User: What surface does this nanobody cover on its target, a tRNA/helicase-type OB-fold nucleic acid binding protein from Pseudomonadota?

Target: MKKMLLGVALAGLLGLSGCDYLPFGFTPVKEIMTSPAQFEGKEVRVKGKVKDIVKVPLVDLKLYVLDDGSGEVTVVAGESLPAVNETVTVKGVVESMAIMGGESIGLRIKEKKRF

Starting nanobody: QVQLQESGGGLVQAGGSLRLSCAASGSNIDLYLPTWYRQAPGKQREWVATMTPDGDLYYASSVEGRFTLSRDNAKNTVYLQMNSLKPEDTAVYYCNLIQGNRFYWGQGTQVTVSS

A model of the two together, with the target as the first chain:
């Protein structure tokens, strides 16, 4: 990021890294996890394998872990959970998990759509 | 790197009590969304109890009034007090919590309630 901003004249070879991390393809989970402040509130598209699921019935909370080969991220599912070992594409918003009092203790994707 | 260790299981007669512990090890850990599940042989994993981020407690109807969830943040430990145990409570009990972007599971502790 700093090299890209400060070295705009060399954008040719690095243009993919500056242009690609937002719009065209999938955002690597590793990039989200290593730059949480830059991704919080942003819509991302991630493709990966479902590694684990958790359902908490009375709280109506459905979570799954998505592994894209670069890292793992927790996804807050919408209406349904995917199957473990299923490969899915998720469009969703990156959010911190906050508790009352404003303390953030983790990062997750709130699912908007799953393909 | 969080590890969870369940303990406190064992053999008890119907009507008895056990207290399960789930100790989290690692650097300073916030216990986020502590949840207990159980799995009897040949059955699917069943949700038992959850503490929400707001501190509210939820229980499966089969255990409500008999089981009590609590935590000790100084010890990074979650407890499940199980009273008035029934043979139907026989299962391996697992604790689960979220830290960062992942679910963490213990290896489980066996509870066996004899009639």
């Amino acid at each position: 990021m700093k090299k890209m901003l400060l070295g705009v004249a060399l954008a040719g070879l690095l243009g993919l890294s500056g242009c690609d991390y937002l719009p065209f393809g999938f955002t690597p989970v590793k990039e989200i996890m290593t730059s949480p402040a830059q991704f919080e509130g942003k819509e991302v598209r991630v493709k990966g394998k479902v590694k684990d699921i958790v359902k908490v019935p009375l709280v109506d909370l459905k979570l799954y872990v998505l592994d894209d080969g670069s890292g793992e991220v927790t996804v807050v599912a919408g209406e349904s959970l995917p199957a473990v070992n299923e490969t899915v594409t998720v469009k969703g918003v990156v959010e911190s998990m906050a508790i009352m009092g404003g303390e953030s203790i983790g990062l997750r994707i709130k699912e908007k759509k799953r393909f | 790197q969080v590890q969870l260790q369940e303990s406190g299981g064992g053999l008890v007669q119907a009507g008895g009590s056990l207290r399960l512990s789930c100790a989290a090890s690692g650097s300073n850990i916030d216990l986020y969304l502590p949840t207990w599940y159980r799995q009897a042989p040949g059955k699917q994993r069943e949700w038992v109890a959850t503490m929400t981020p707001d501190g509210d407690l939820y229980y499966a109807s089969s255990v409500e009034g008999r089981f009590t969830l609590s935590r000790d943040n100084a010890k990074n430990t979650v407890y499940l007090q199980m009273n008035s145990l029934k043979p139907e409570d026989t299962a391996v009990y697992y604790c689960n919590l979220i830290q960062g972007n992942r679910f963490y599971w213990g290896q489980g502790t066996q509870v066996t309630v004899s009639s």

Reply: It covers a largely hydrophobic patch: the target's strand from Asp52 to Val56, the loop from Pro57 to Val59, neighboring strand residues including Leu63 and Thr74, and the stretch from Ile105 to Arg108. Numbering is sequential along each chain, without an antibody scheme. All structures and binding outcomes here are computed predictions, with no experimental measurement behind them.

User: Each step modifies the best design so far. What does Thr50Ile in CDR2 do?

Reply: It gives a large predicted loss. The binder's Thr50 rests against the target's Val56, and with isoleucine the model finds no reliable docking. The site may lack room for more bulk, or may need the hydroxyl.

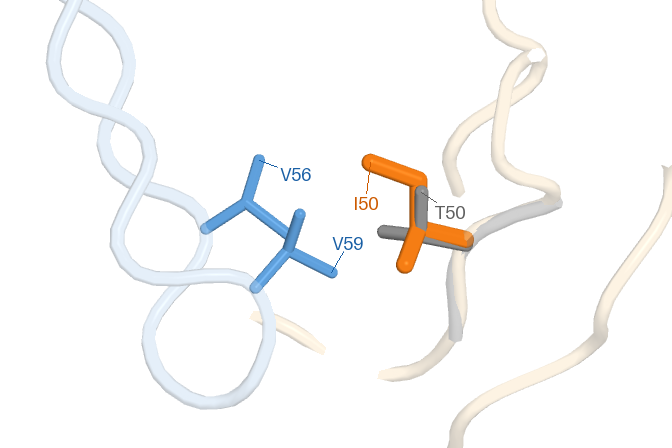
Thr50Ile overlaid on the earlier pose near Val56 and Val59, with the old side chain gray, the new one orange and target residues blue. In every panel, a dashed line is a polar contact in that particular model; the text follows the consensus of the predictions, so the two can differ.

User: What about Pro34Thr in CDR1 with Gly100Ala in CDR3?

Reply: Predicted binding is improved, and both swaps are kept. Position 34 has no lasting target contact either way. Gly100 makes a backbone hydrogen bond with the target's Ile105, whereas alanine only brushes Thr74, Gly106 and Arg108. These contacts don't explain the gain, though either swap could alter loop shape.

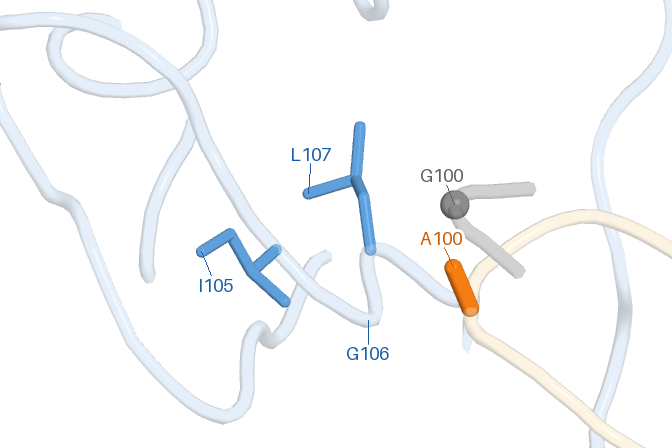
Gly100Ala beside the target's Ile105, Gly106 and Leu107.

User: And Thr35Val, Tyr58Phe and Asn101Glu, one in each CDR?

Reply: Together they are predicted to destabilize the complex severely, leaving its arrangement uncertain. Beforehand, Thr35 grazes the target's Val56, Tyr58 lies against Leu58 and Val59, and Asn101 hydrogen-bonds to Thr74 through backbone. The swaps remove hydroxyls and add a negative charge, but their effects can't be separated.

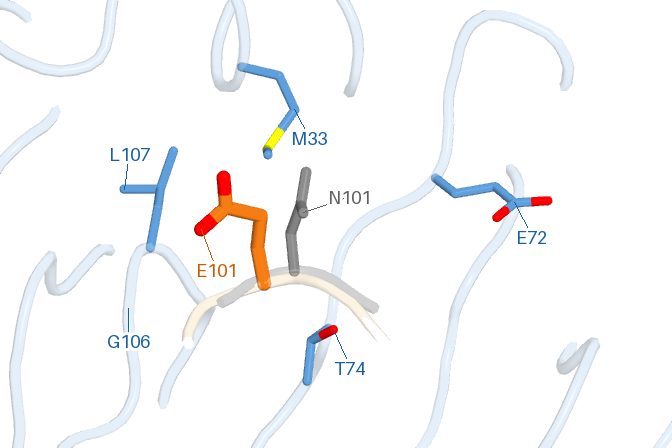
Asn101Glu with the target's Glu72, Thr74 and Leu107.

User: How does Tyr58Leu fare with Phe103Leu in CDR3?

Reply: The pair is computed to be highly unfavorable, with no dependable binding mode. Phe103 spreads across the target's Asp52, Ile53, Val54, Leu63 and Val65. Leucine may fill that broad site poorly, although the ring facing the target's Leu58 and Val59 disappears too.

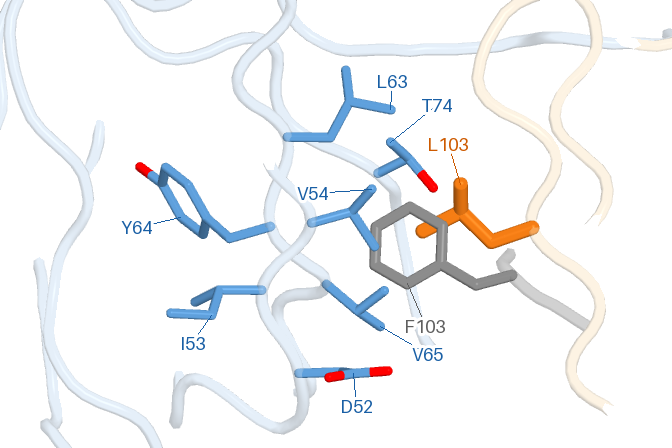
Phe103Leu among the target's Asp52, Val54, Leu63 and Val65.

User: What happens with Ile98Asn and Phe103Tyr, both in CDR3?

Reply: Predicted binding is sharply reduced, and the model cannot place the nanobody with confidence. Ile98 and Phe103 both lean on the target's Val54. Each swap brings a polar group to a greasy surface, where burial without a hydrogen-bond partner would be costly.

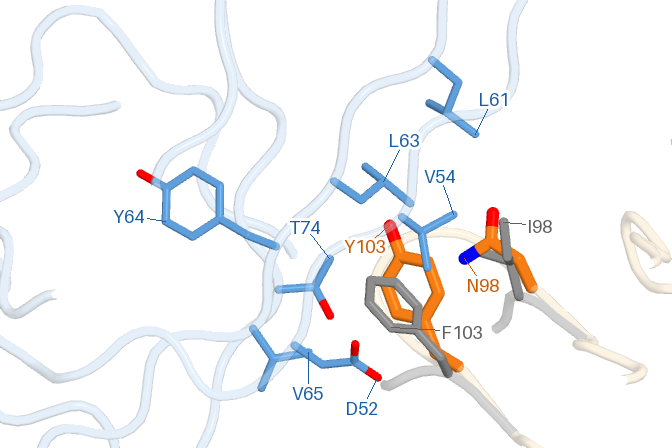
Ile98Asn and Phe103Tyr overlaid on the earlier pose near the target's Val54, Leu61 and Leu63.

User: And Asn101Arg alone?

Reply: That brings a large predicted loss. Asn101 has its backbone hydrogen bond to the target's Thr74, but the arginine variant never settles into a convincing complex. A long, positive side chain may be crowded here or repelled by the target's Arg108.

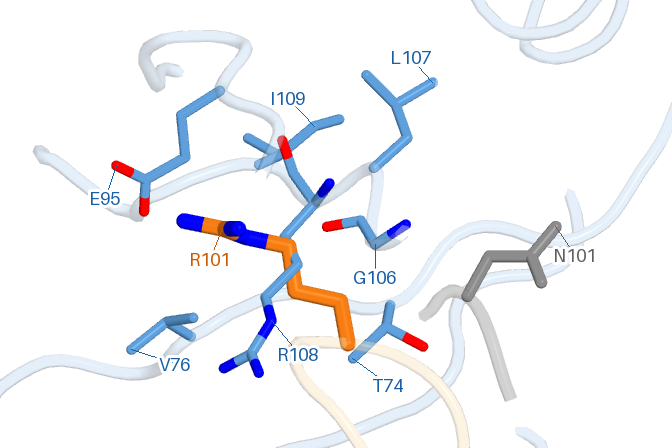
Asn101Arg overlaid on the earlier pose near the target's Thr74, Leu107 and Arg108.

User: What does Thr50Tyr do?

Reply: It is predicted to destabilize the complex greatly. Threonine's contact with the target's Val56 gives way to an uncertain docking. Tyrosine has a hydroxyl yet fares like isoleucine, which suggests that space is limited.

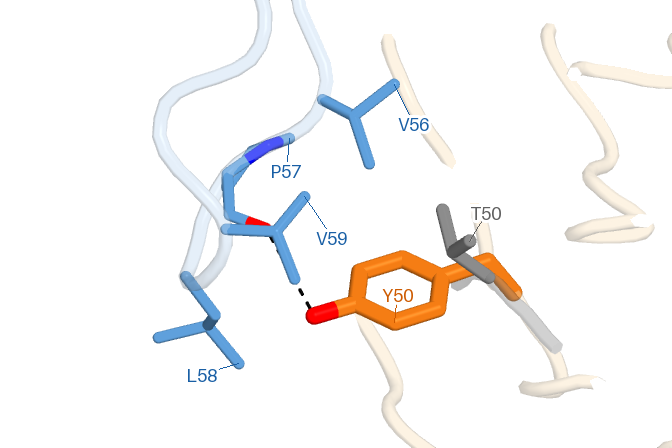
Thr50Tyr beside the target's Val56, Pro57, Leu58 and Val59.

User: How about Tyr58Met with Ile98Val?

Reply: Predicted binding is reduced. Methionine retains tyrosine's contacts with the target's Leu58 and Val59. Ile98 sits against Val54, while the shorter valine only skims Val54, Val56, Leu61 and Leu63. Looser packing is a plausible cause, though methionine may contribute.

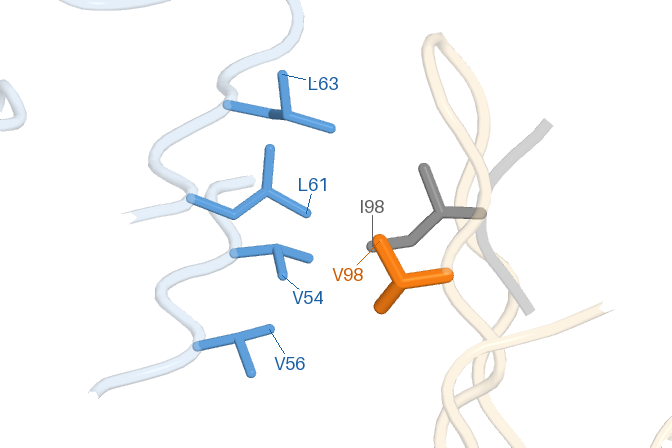
Ile98Val with the target's Val54, Val56, Leu61 and Leu63.

User: And Asn28Ile in CDR1 with Asn101Ala?

Reply: This step yields a predicted gain, and both swaps carry forward. Position 28 has no persistent target contact before or after. Ala101 preserves the backbone hydrogen bond to the target's Thr74 and now nestles against Thr74 and Arg108. A small side chain may let the loop sit closer, but Ile28 could share the credit.

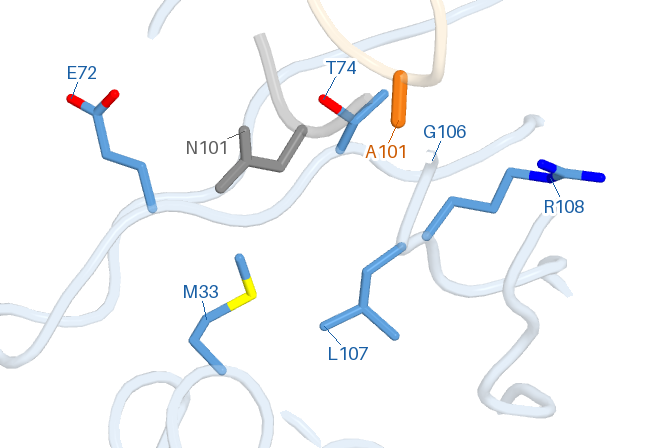
Asn101Ala near the target's Thr74, Gly106 and Arg108.

User: What comes of Tyr58Ser with Phe103Ser?

Reply: Predicted binding is heavily reduced, and no trustworthy complex emerges. Small, polar serines replace the rings covering the target's Leu58 and Val59 and its patch around Val54 and Leu63, probably sacrificing much hydrophobic burial.

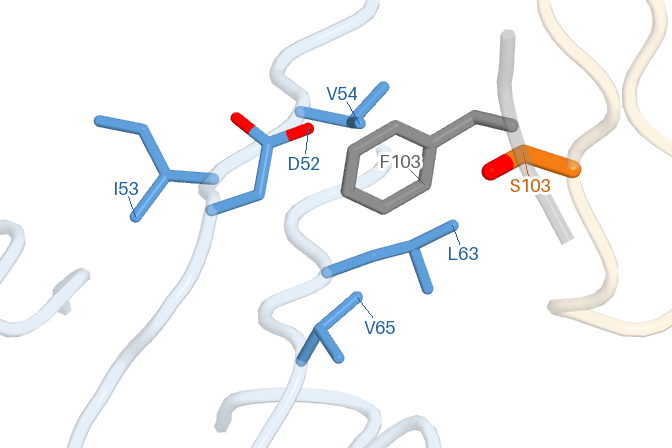
Phe103Ser facing the target's Val54, Leu63 and Val65.

User: What about Leu31Val in CDR1?

Reply: It produces a large predicted gain and joins the best design so far. Neither side chain holds a steady target contact, so the effect seems indirect, perhaps through loop shape. The binder's Leu33 now meets the target's Val56, Tyr37 meets Val54, and Ile98 shifts from Val54 and Leu61 to Leu63. Meanwhile, the binder's Arg45 loses its hydrogen bond to the backbone of the target's Ile53.

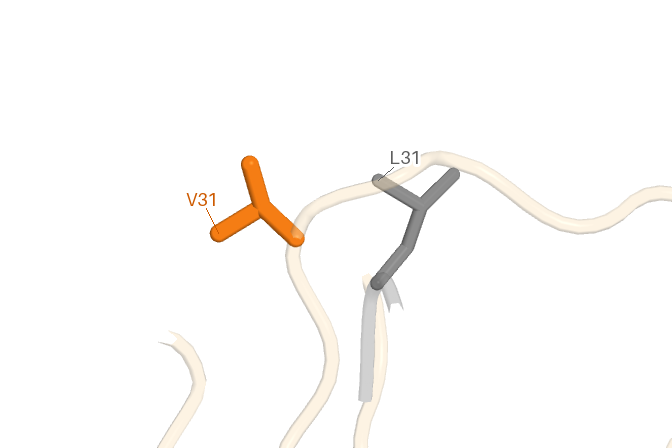
Leu31Val, with no target residue close enough to draw.

User: And Leu33Ile in CDR1 with Pro53Thr and Tyr58Gly in CDR2?

Reply: These are predicted to stabilize the complex, so all three stay. Position 33 trades packing on the target's Val56 for light contact with Val59 and Leu61, and position 53 still has no regular contact. Gly58 merely brushes the target's Leu58, which the binder's Thr50 now contacts in place of Trp47. Tyr58's ring is thus dispensable in this setting, though the thinner contacts don't explain the gain.

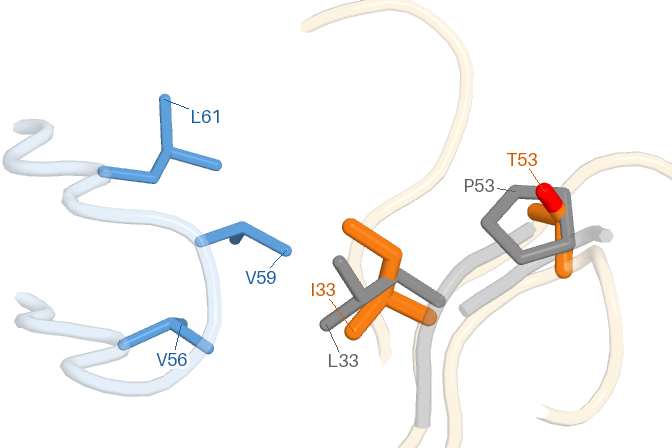
Leu33Ile and Pro53Thr, with the target's Val56, Val59 and Leu61.

User: How do Thr50Ala and Ala100Pro fare?

Reply: They are computed to be strongly unfavorable. Ala50 keeps the target's Leu58 but loses Val56. Pro100 turns light contacts with Met97 and Ile105 into packing and adds a backbone hydrogen bond to Arg108, which the binder's Ala101 stops leaning on. The binder's Ile33 and Thr35 reach Val56, and Ile98 reaches Val54. These additions may fail to offset a gap at position 50 or a strained CDR3.

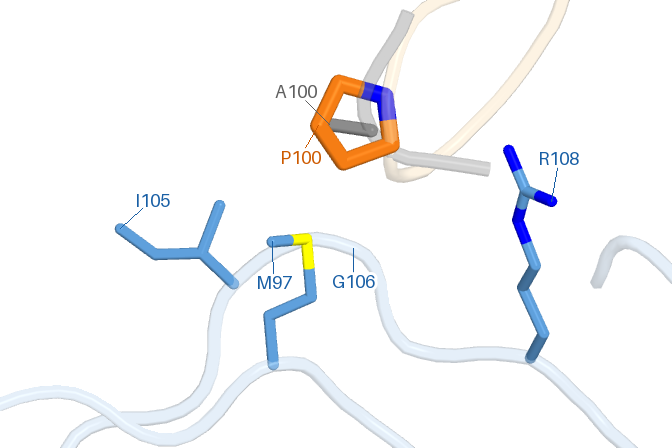
Ala100Pro beside the target's Met97, Ile105, Gly106 and Arg108.

User: What does the reversion Thr53Pro do?

Reply: It causes a large predicted loss. Neither residue steadily touches the target, yet the binder's Ile98 loses the target's Leu63, and Phe103 loses Ile53 and Tyr64. Made alone, this swap shows that Thr53 matters in the current design, possibly because proline constrains CDR2 and shifts the fit.

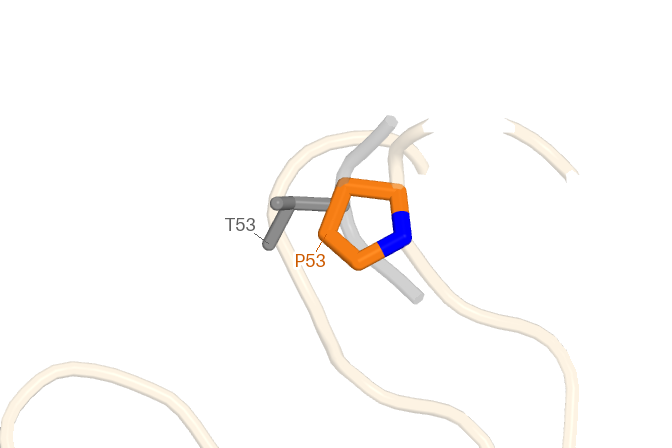
Thr53Pro, with no target residue near enough to show.

User: And Ile33Tyr with Thr50Asn?

Reply: Predicted binding is much reduced. Tyr33 presses on the target's Val59, where isoleucine only skims Val59 and Leu61, and Asn50 retains Val56 and Leu58. The contacts offer little explanation, although an amide may suit those hydrophobic neighbors poorly.

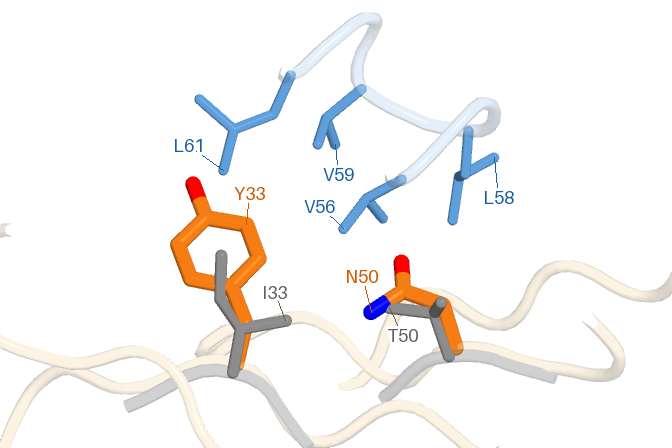
Ile33Tyr and Thr50Asn near the target's Val56, Leu58, Val59 and Leu61.

User: What about Ile33Leu with Asn96Ser and Arg102Pro in CDR3?

Reply: The combination is predicted to destabilize the complex markedly. Leu33 grazes the target's Val59 and Leu61 as isoleucine does. Ser96 gives up a faint contact with Val54, and Pro102 gives up faint contacts with Met33 and Thr74. The binder's Arg45 gains a salt bridge to the target's Asp52, but Ala101 comes away from Gly106 and Arg108. Proline may distort CDR3, though no swap is isolated.

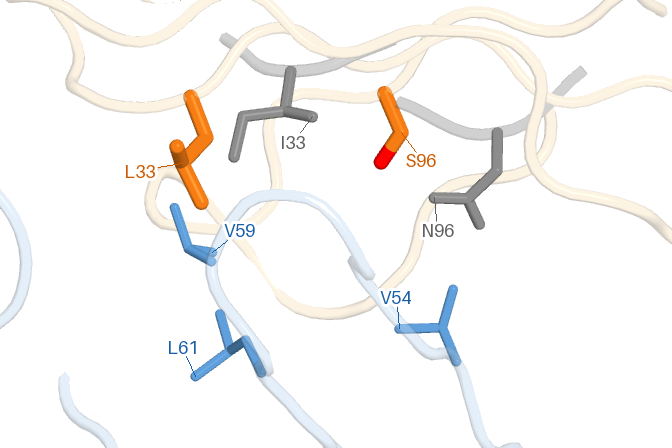
Ile33Leu and Asn96Ser with the target's Val54, Val59 and Leu61.

User: Which design comes out best?

Reply: The one carrying Asn28Ile, Leu31Val, Leu33Ile, Pro34Thr, Pro53Thr, Tyr58Gly, Gly100Ala and Asn101Ala. It shows a large predicted gain over the start, with a confidently modelled interface.

Final nanobody: QVQLQESGGGLVQAGGSLRLSCAASGSIIDVYITTWYRQAPGKQREWVATMTTDGDLGYASSVEGRFTLSRDNAKNTVYLQMNSLKPEDTAVYYCNLIQAARFYWGQGTQVTVSS

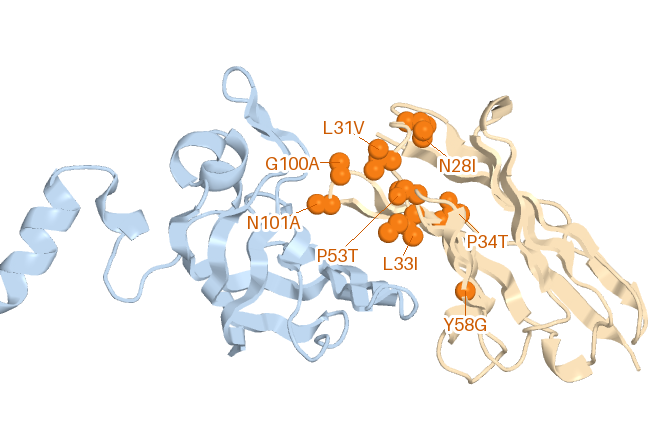
The whole final complex, with the target pale blue, the binder pale orange and side chains that differ from the start as orange spheres.

User: So what does this target want from a binder?

Reply: The predictions favor hydrophobic cover around the target's Val54 and Leu63, supplied by the binder's Phe103 and Ile98. Every step altering either gives a predicted loss, though always alongside other swaps. The framework contributes aromatics, untested by swaps: Tyr37 and Trp105 flank the target's Val54 and hydrogen-bond to the Lys55 backbone and Asp52, respectively, while Trp47 rests on Pro57.

On the binder, the predictions also favor compact threonine at 50, against the target's Val56 and Leu58, and small alanine at 101, with its backbone bond to Thr74. Away from direct contact, they prefer valine to leucine at 31 and threonine to proline at 53. They disfavor bulk at 50 and arginine at 101 and, less certainly, polar replacements at 98 and 103 or proline at 100 and 102.